# Mutating a minibinder against a Streptomyces anti-sigma factor antagonist

The target is an anti-sigma factor antagonist from a Streptomyces species.

Target sequence: MGCIEDLERGEQGVTDDVQRRVVHVGGEMDVDRAPMLRHALHTAITEPGGPAEIVVDLSDLSFCDSSGLSVLVNARPTAAEHGRRISLRNPQPQFRRLLEMSGADALFPITDS

Starting binder sequence: SFEEELDEALLEALNEIAEAKREGDEEKFRKAKKKLIRTYDRFLMEAGLGHLLLAVADFVDDILDDILNEHSIEEVIERFRRFIFDR

In silico complex, binder last:
């Protein structure tokens, strides 16, 4: 399972409806790949006519460092400017711990399946 | 002490980054930056300073490369210490 590059190639299952855009993030997210995640989120946030809710699906994300976390947190002001909200879905244990220790779990709605 | 261990880890990682930049070795540079982030994530989480994780990541992403081009490693270490411990 790849990482952010899979978001651009179609390994991601896009199940957008009128109210939700799903962004899949897989593999390992680190300082090298954080800029690509930033771009993908910015594109989803700023797309004209896009849905109000952006769901980041983390079910295939096996590792994320604080640089990847920073991208998610820093996308929130831009999302708000466009009337959009970012939520997280299915974080794996490693990333869940990072969210909790940083306090970032309080910044996002988080759902588990 | 914890501060001394953090200083030593920072010095080591910053020296590796500076060496990679001097050599023009992009892979070595990328690996050294990843090592720096991973090292600080571990130290901050172990020290109960998880609230600083985002600030350190932002520092590395936005500032460190510019600072290393213009400043000594010692000066960068001092900026890191002030950023972490004076907050």
């Amino acid at each position: 399972m790849g990482c952010i590059e899979d978001l651009e190639r179609g390994e991601q299952g896009v199940t957008d409806d009128v109210q939700r855009r799903v962004v899949h993030v897989g593999g390992e997210m680190d300082v090298d790949r954080a800029p690509m995640l930033r771009h993908a989120l910015h594109t989803a946030i700023t797309e004209p006519g896009g849905p109000a809710e952006i769901v980041v699906d983390l079910s295939d994300l096996s590792f994320c460092d604080s640089s990847g976390l920073s991208v998610l947190v820093n996308a929130r002001p831009t999302a708000a400017e466009h009337g959009r909200r970012i939520s997280l879905r299915n974080p794996q244990p490693q990333f869940r711990r990072l969210l909790e220790m940083s306090g970032a779990d309080a910044l996002f709605p988080i759902t588990d399946s | 002490s914890f501060e001394e261990e953090l200083d030593e880890a920072l010095l080591e990682a910053l020296n590796e980054i500076a060496e990679a930049k001097r050599e023009g070795d992009e892979e070595k540079f990328r690996k050294a930056k990843k090592k720096l982030i991973r090292t600080y994530d571990r130290f901050l989480m172990e020290a109960g300073l998880g609230h600083l994780l985002l600030a350190v990541a932002d520092f590395v992403d936005d500032i460190l490369d510019d600072i290393l081009n213009e400043h000594s490693i010692e000066e960068v270490i001092e900026r890191f210490r002030r950023f972490i411990f004076d907050r």

Every structure and binding effect described here is a computer prediction, not a measurement.

## Helix 2 and the target's acidic loop

Q: What does K34Q, in the binder's helix 2, do to the starting design?

A: Predicted affinity is essentially unchanged, so the start remains the running best. Lys34 forms salt bridges with the target's Asp30 and Asp32. Gln34 gives these up but still rests against target Asp30 and Val31, and hydrogen-bonds to Asp65 and the Val31 backbone. The new bonds may offset the lost charge.

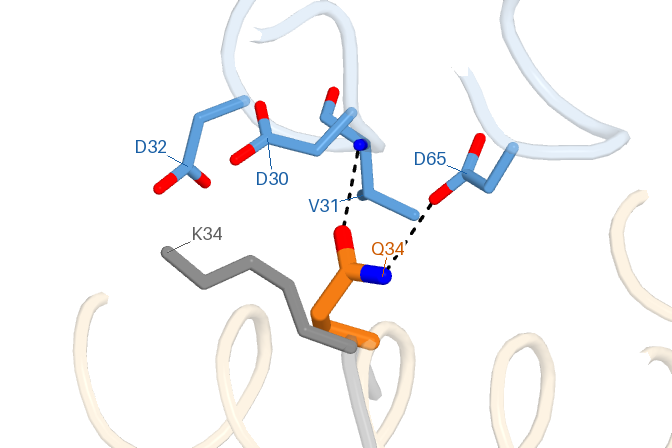
K34Q, with the old side chain in gray, the new one in orange, and target Asp30, Val31, Asp32 and Asp65 in blue. In every panel, a dashed line is a polar contact in that particular model; the text counts only contacts that most of the models share.

Q: How do R30E and K34E, both in helix 2, fare together?

A: The mutant comes out behind in the prediction. Binder position 30 only trades a glancing contact with target Asp32 for one with Val31. Glu34, however, puts negative charge beside target Asp30 and Asp32, where lysine makes salt bridges. Repulsion is the likely cost, though the two mutations are not separated.

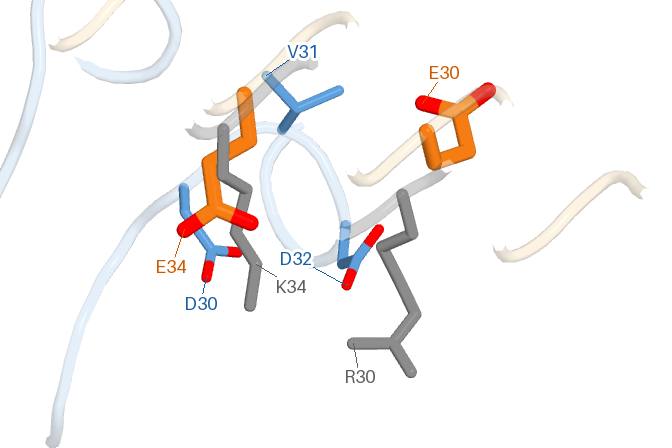
K34E and R30E beside target Asp30, Val31 and Asp32.

## Helix 3 and the target's helices

Q: What happens when helix 3 receives L53K and A57R?

A: Predicted affinity decreases sharply. In the running best, Leu53 lies against target Ser66 and Ser102, and Ala57 against Ser66. The mutant cannot be placed reliably on the target, so its contacts are unknown. Two long, charged side chains may be hard to fit into this close approach.

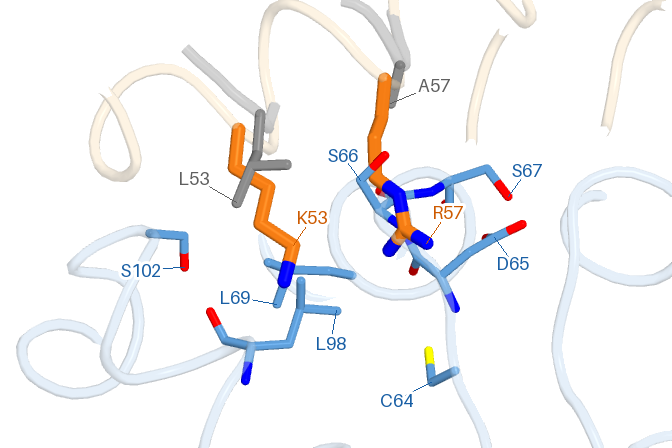
L53K and A57R laid onto the earlier design's pose, near target Ser66, Ser67, Leu69, Leu98 and Ser102.

Q: What about A57P alone?

A: Predicted affinity increases, and this mutant becomes the running best. Like alanine, Pro57 sits against target Ser66. Elsewhere, the backbone of binder Leu54 gains a hydrogen bond to target Ser70, while binder Asp58 loses its bond to that serine and binder Asp61 loses its salt bridge to target Arg38. Proline restricts the backbone and often disrupts helices, but here it may settle helix 3 into a better position.

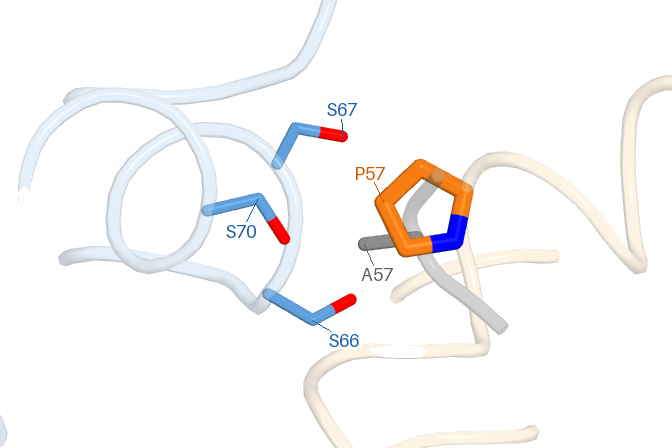
A57P beside target Ser66, Ser67 and Ser70.

Q: With Pro57 in place, what do G50H and V56T do in helix 3?

A: They leave the design far behind in the prediction. Gly50 only grazes target Met101 and Ser102, whereas His50 presses against Met101. Binder position 56 hardly reaches target Ser66 as either valine or threonine. These contacts do not explain the loss, although glycine's small size or backbone freedom could matter.

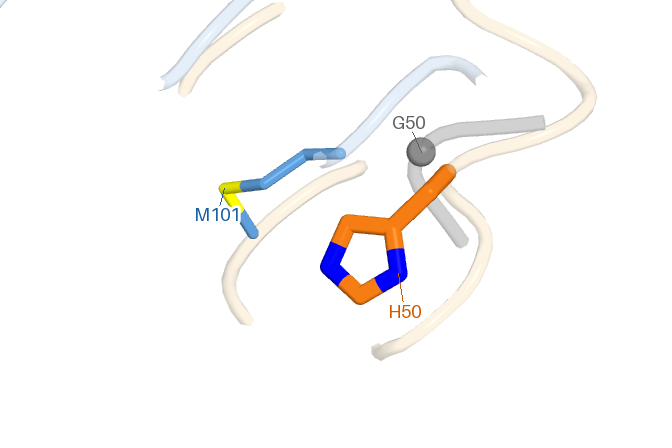
G50H beside target Met101.

Q: How does the binder respond to K33M in helix 2 with L54F in helix 3?

A: There is a large decrease in predicted affinity. Leu54 nestles against target Leu69, Ser70 and Val73. Phe54 keeps Leu69 and Val73 and reaches target Ser102 and Ala104, but loses Ser70, backbone hydrogen bond included. Met33 also retains little of lysine's contact with target Val31. The aromatic ring may fit poorly, but either mutation could contribute.

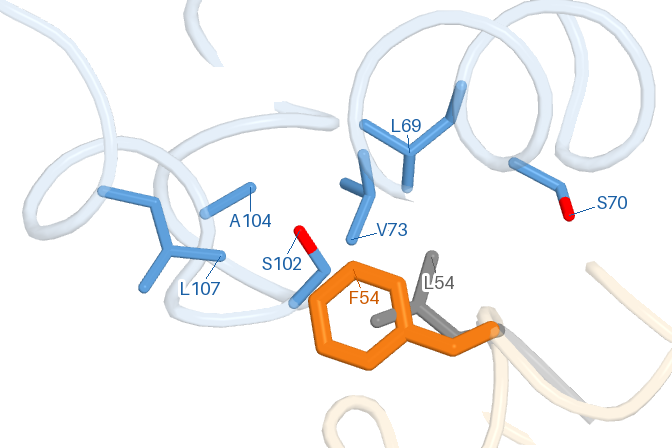
L54F among target Leu69, Ser70, Val73, Ser102, Ala104 and Leu107.

Q: What follows from L53H and V56W, both in helix 3?

A: The prediction puts this mutant far behind. In the running best, Leu53 contacts target Ser102 and Val56 just brushes target Ser66. With both replaced, no dependable bound arrangement emerges. The rings may need more room than this face of the helix offers.

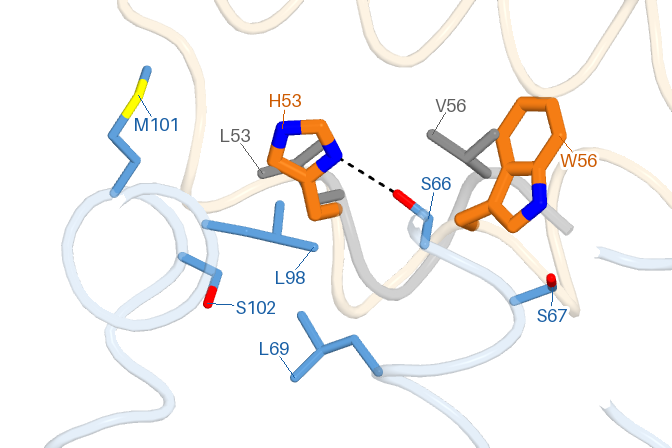
L53H and V56W with target Ser66, Ser67, Leu69, Leu98, Met101 and Ser102.

Q: Where do G50S and L54E, in the same helix, leave the design?

A: Predicted affinity decreases. Ser50 makes fuller contact with target Met101 than glycine does. Glu54 keeps target Leu69, Val73 and the backbone bond to Ser70, while packing against that serine passes to binder Pro57. In helix 2, Ile37 loses its packing with target Asp65, and Asp41 with target Ser66. A carboxylate against hydrophobic side chains is plausibly costly, though the loss of Gly50 may also count.

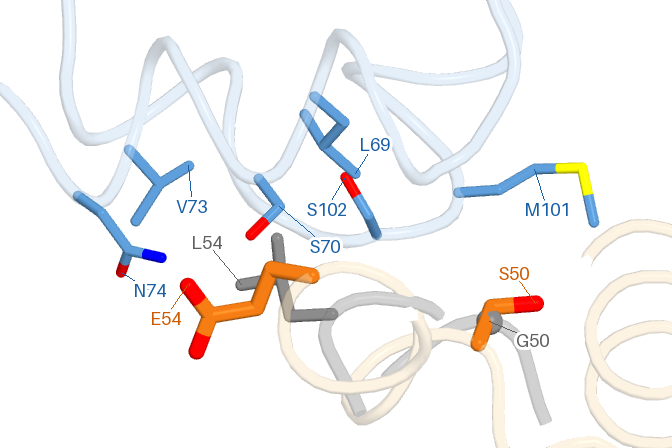
L54E and G50S near target Leu69, Ser70, Val73, Met101 and Ser102.

## Helix 2, from the acidic loop to target Ser66

Q: Does R30K in helix 2 make a difference?

A: Predicted affinity stays about level, and the running best keeps Arg30. In the Pro57 design, that arginine forms a salt bridge with target Asp32, which Lys30 scarcely reaches. Binder Met45 meanwhile gains contact with target Arg97. Either the bridge is worth little or the new contact compensates.

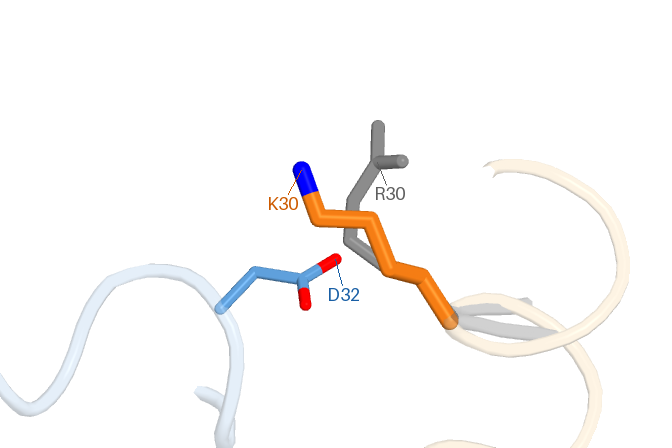
R30K beside target Asp32.

Q: What is the effect of pairing K34M with M45Q in helix 2?

A: This pair comes out behind in the prediction. Met34 still lies along target Asp30, Val31 and Asp32 but cannot make lysine's salt bridges. Gln45 retains the contact with target Met101, now with a polar side chain. Lost charge pairing, a poorer hydrophobic match, or both could be responsible.

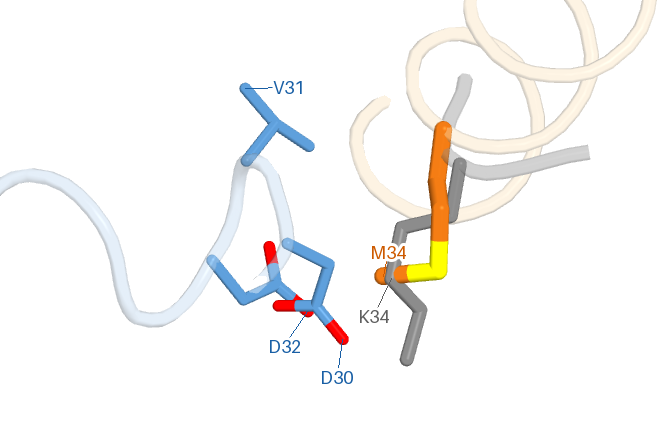
K34M beside target Asp30, Val31 and Asp32.

Q: D41E lengthens a helix 2 side chain by one carbon. What is the result?

A: Predicted affinity decreases. Asp41 hydrogen-bonds to both the side chain and the backbone of target Ser66. Glu41 preserves these bonds but also comes up against target Asp65. The extra reach probably lowers predicted affinity by bringing like charges together.

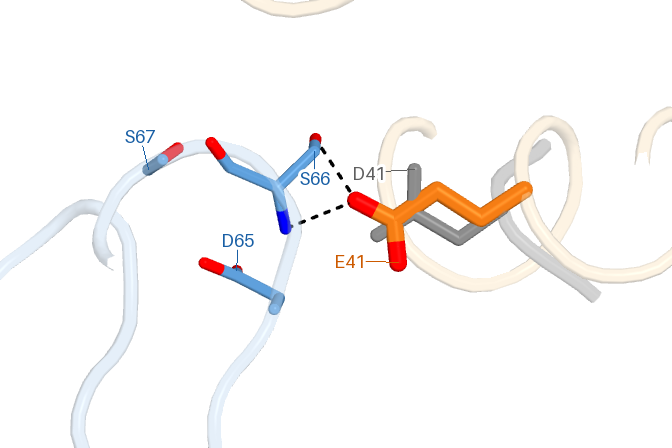
D41E beside target Asp65, Ser66 and Ser67.

Q: How does K34R in helix 2 fare alongside E70G in a binder loop?

A: The mutant comes out ahead in the prediction, and both mutations join Pro57 in the running best. Arg34 keeps the packing against target Asp30 and the salt bridge to Asp32, but lacks lysine's bridge to Asp30 and its packing on Val31 and Asp32. Binder Arg30 now leans on Asp32. Binder position 70 has no lasting target contact before or after. The contacts do not clearly explain the gain, and neither mutation can be credited alone.

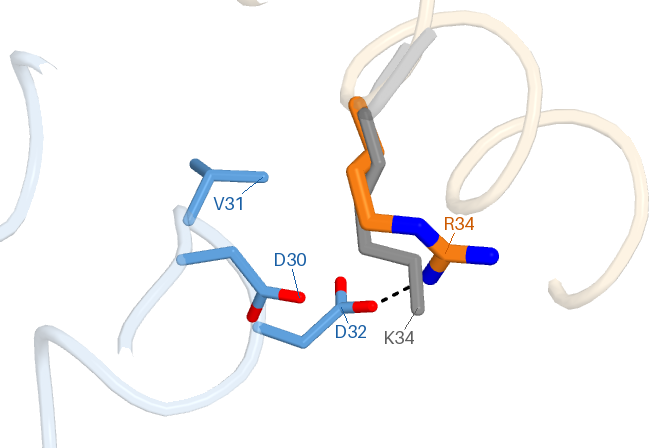
K34R beside target Asp30, Val31 and Asp32.

Q: What does D41S, a shorter and uncharged side chain in helix 2, do?

A: Predicted affinity decreases steeply. Asp41 holds target Ser66 through packing and hydrogen bonds, whereas the Ser41 mutant finds no trustworthy placement. Together with D41E, this suggests that the site needs a carboxylate at aspartate's particular length.

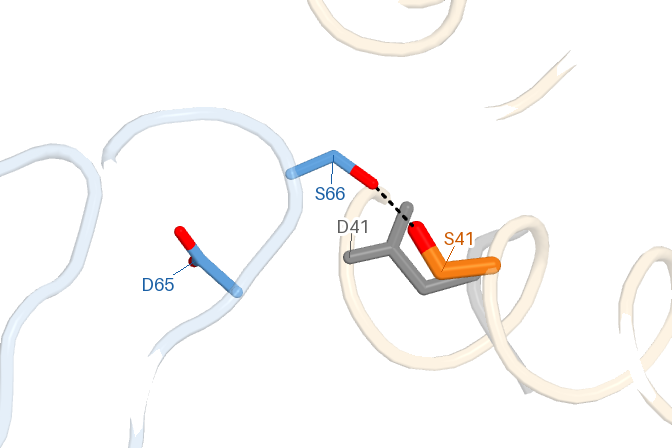
D41S with target Asp65 and Ser66.

Q: What happens with K33F and R34K, neighbors in helix 2?

A: The design falls far behind in the prediction. Phe33 touches target Val31, as lysine does. Lys34 regains its earlier contacts, including salt bridges to both target Asp30 and Asp32, and binder Leu53 picks up target Met101. The contacts offer no explanation, and they show that adding interactions need not raise predicted affinity.

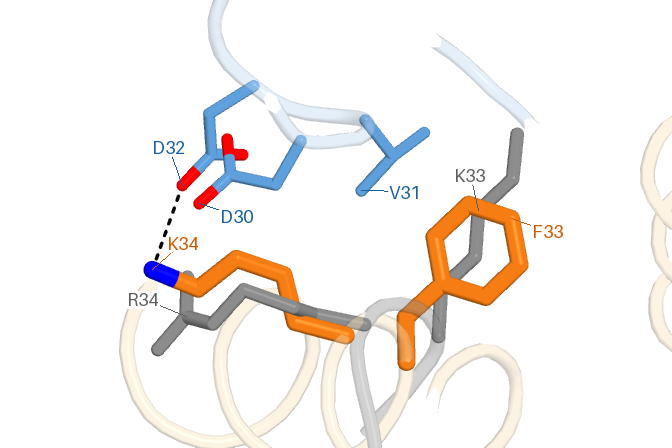
R34K and K33F beside target Asp30, Val31 and Asp32.

## The surfaces around target Ser102 and Phe63

Q: How do L53Y and P57A in helix 3 compare with the running best?

A: Predicted affinity decreases greatly, and the binder docks differently. Leu53 rests on target Ser102, while Tyr53 lies against target Val73 and Leu107 and hydrogen-bonds to the backbones of Ser102 and Gly103. Ala57 loses proline's contacts with target Ser66 and Ser67 and only skims Ser102. Since alanine is compatible with the starting arrangement, the bulky tyrosine may drive the shift, with the loss of proline adding to the cost.

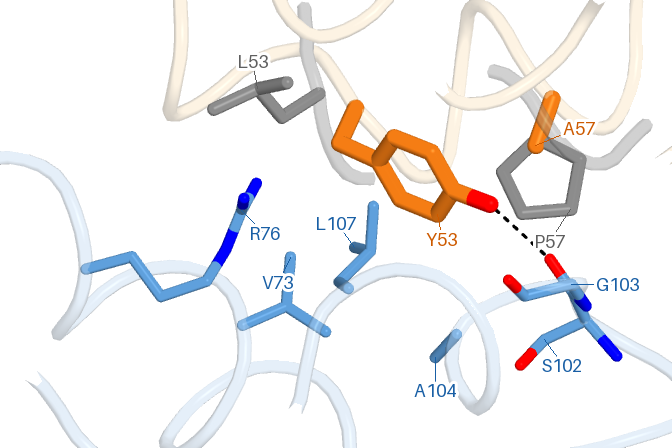
L53Y and P57A, with the old binder laid onto the new pose, near target Val73, Ser102, Gly103 and Leu107.

Q: What do K33R and R38F do in helix 2?

A: Predicted affinity increases, making this mutant the running best. Arg33 keeps lysine's contact with target Val31. Binder Arg38 forms a salt bridge with target Glu28 and lies against Phe63, and Phe38 retains only the latter contact. Pairing two aromatic rings may outweigh the lost bridge, although K33R could share the credit.

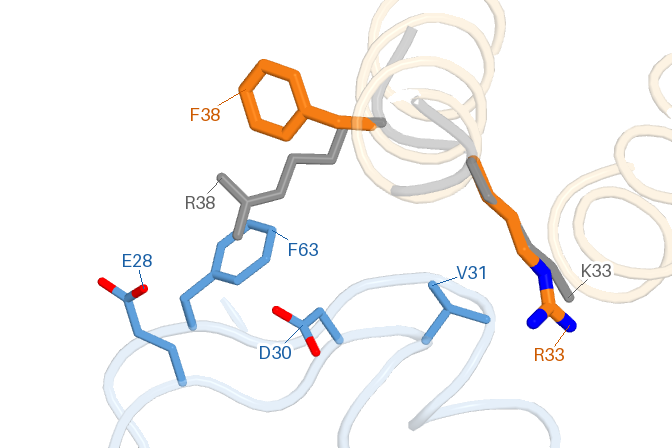
R38F and K33R near target Glu28, Asp30, Val31 and Phe63.

## The whole interface

The best design overall carries K33R, K34R, R38F, A57P and E70G. It comes out far ahead of the start in the prediction, with a confidently modelled interface.

Final binder sequence: SFEEELDEALLEALNEIAEAKREGDEEKFRKARRKLIFTYDRFLMEAGLGHLLLAVPDFVDDILDDILNGHSIEEVIERFRRFIFDR

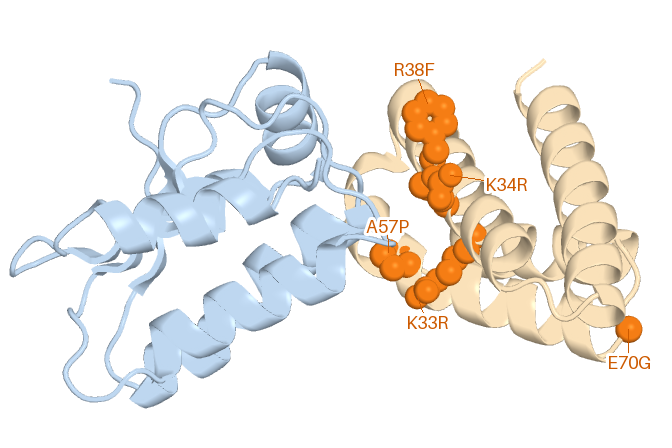
The final complex, with the target in pale blue, the binder in pale orange and the side chains that differ from the start as orange spheres.

On binder helix 2, the predictions favor Asp41 bonded to target Ser66, over either glutamate or serine. They favor basic residues facing the target's Asp30 to Asp32 loop, with arginines at binder positions 30, 33 and 34 in the best design, although Lys30 and Gln34 are each tolerated. Nonpolar side chains complete this face: Ile37 against target Val31 and Asp65, Phe38 against Phe63, and Met45 against Met101.

On helix 3, they favor Pro57 against target Ser66 and Ser67, Leu53 against Ser102, and Leu54 against Leu69, Ser70 and Val73, with Gly50 retained. The paired mutations suggest avoiding acidic residues opposite the acidic loop, nonpolar replacements at binder positions 33 and 34, and charged or aromatic side chains in place of the two leucines.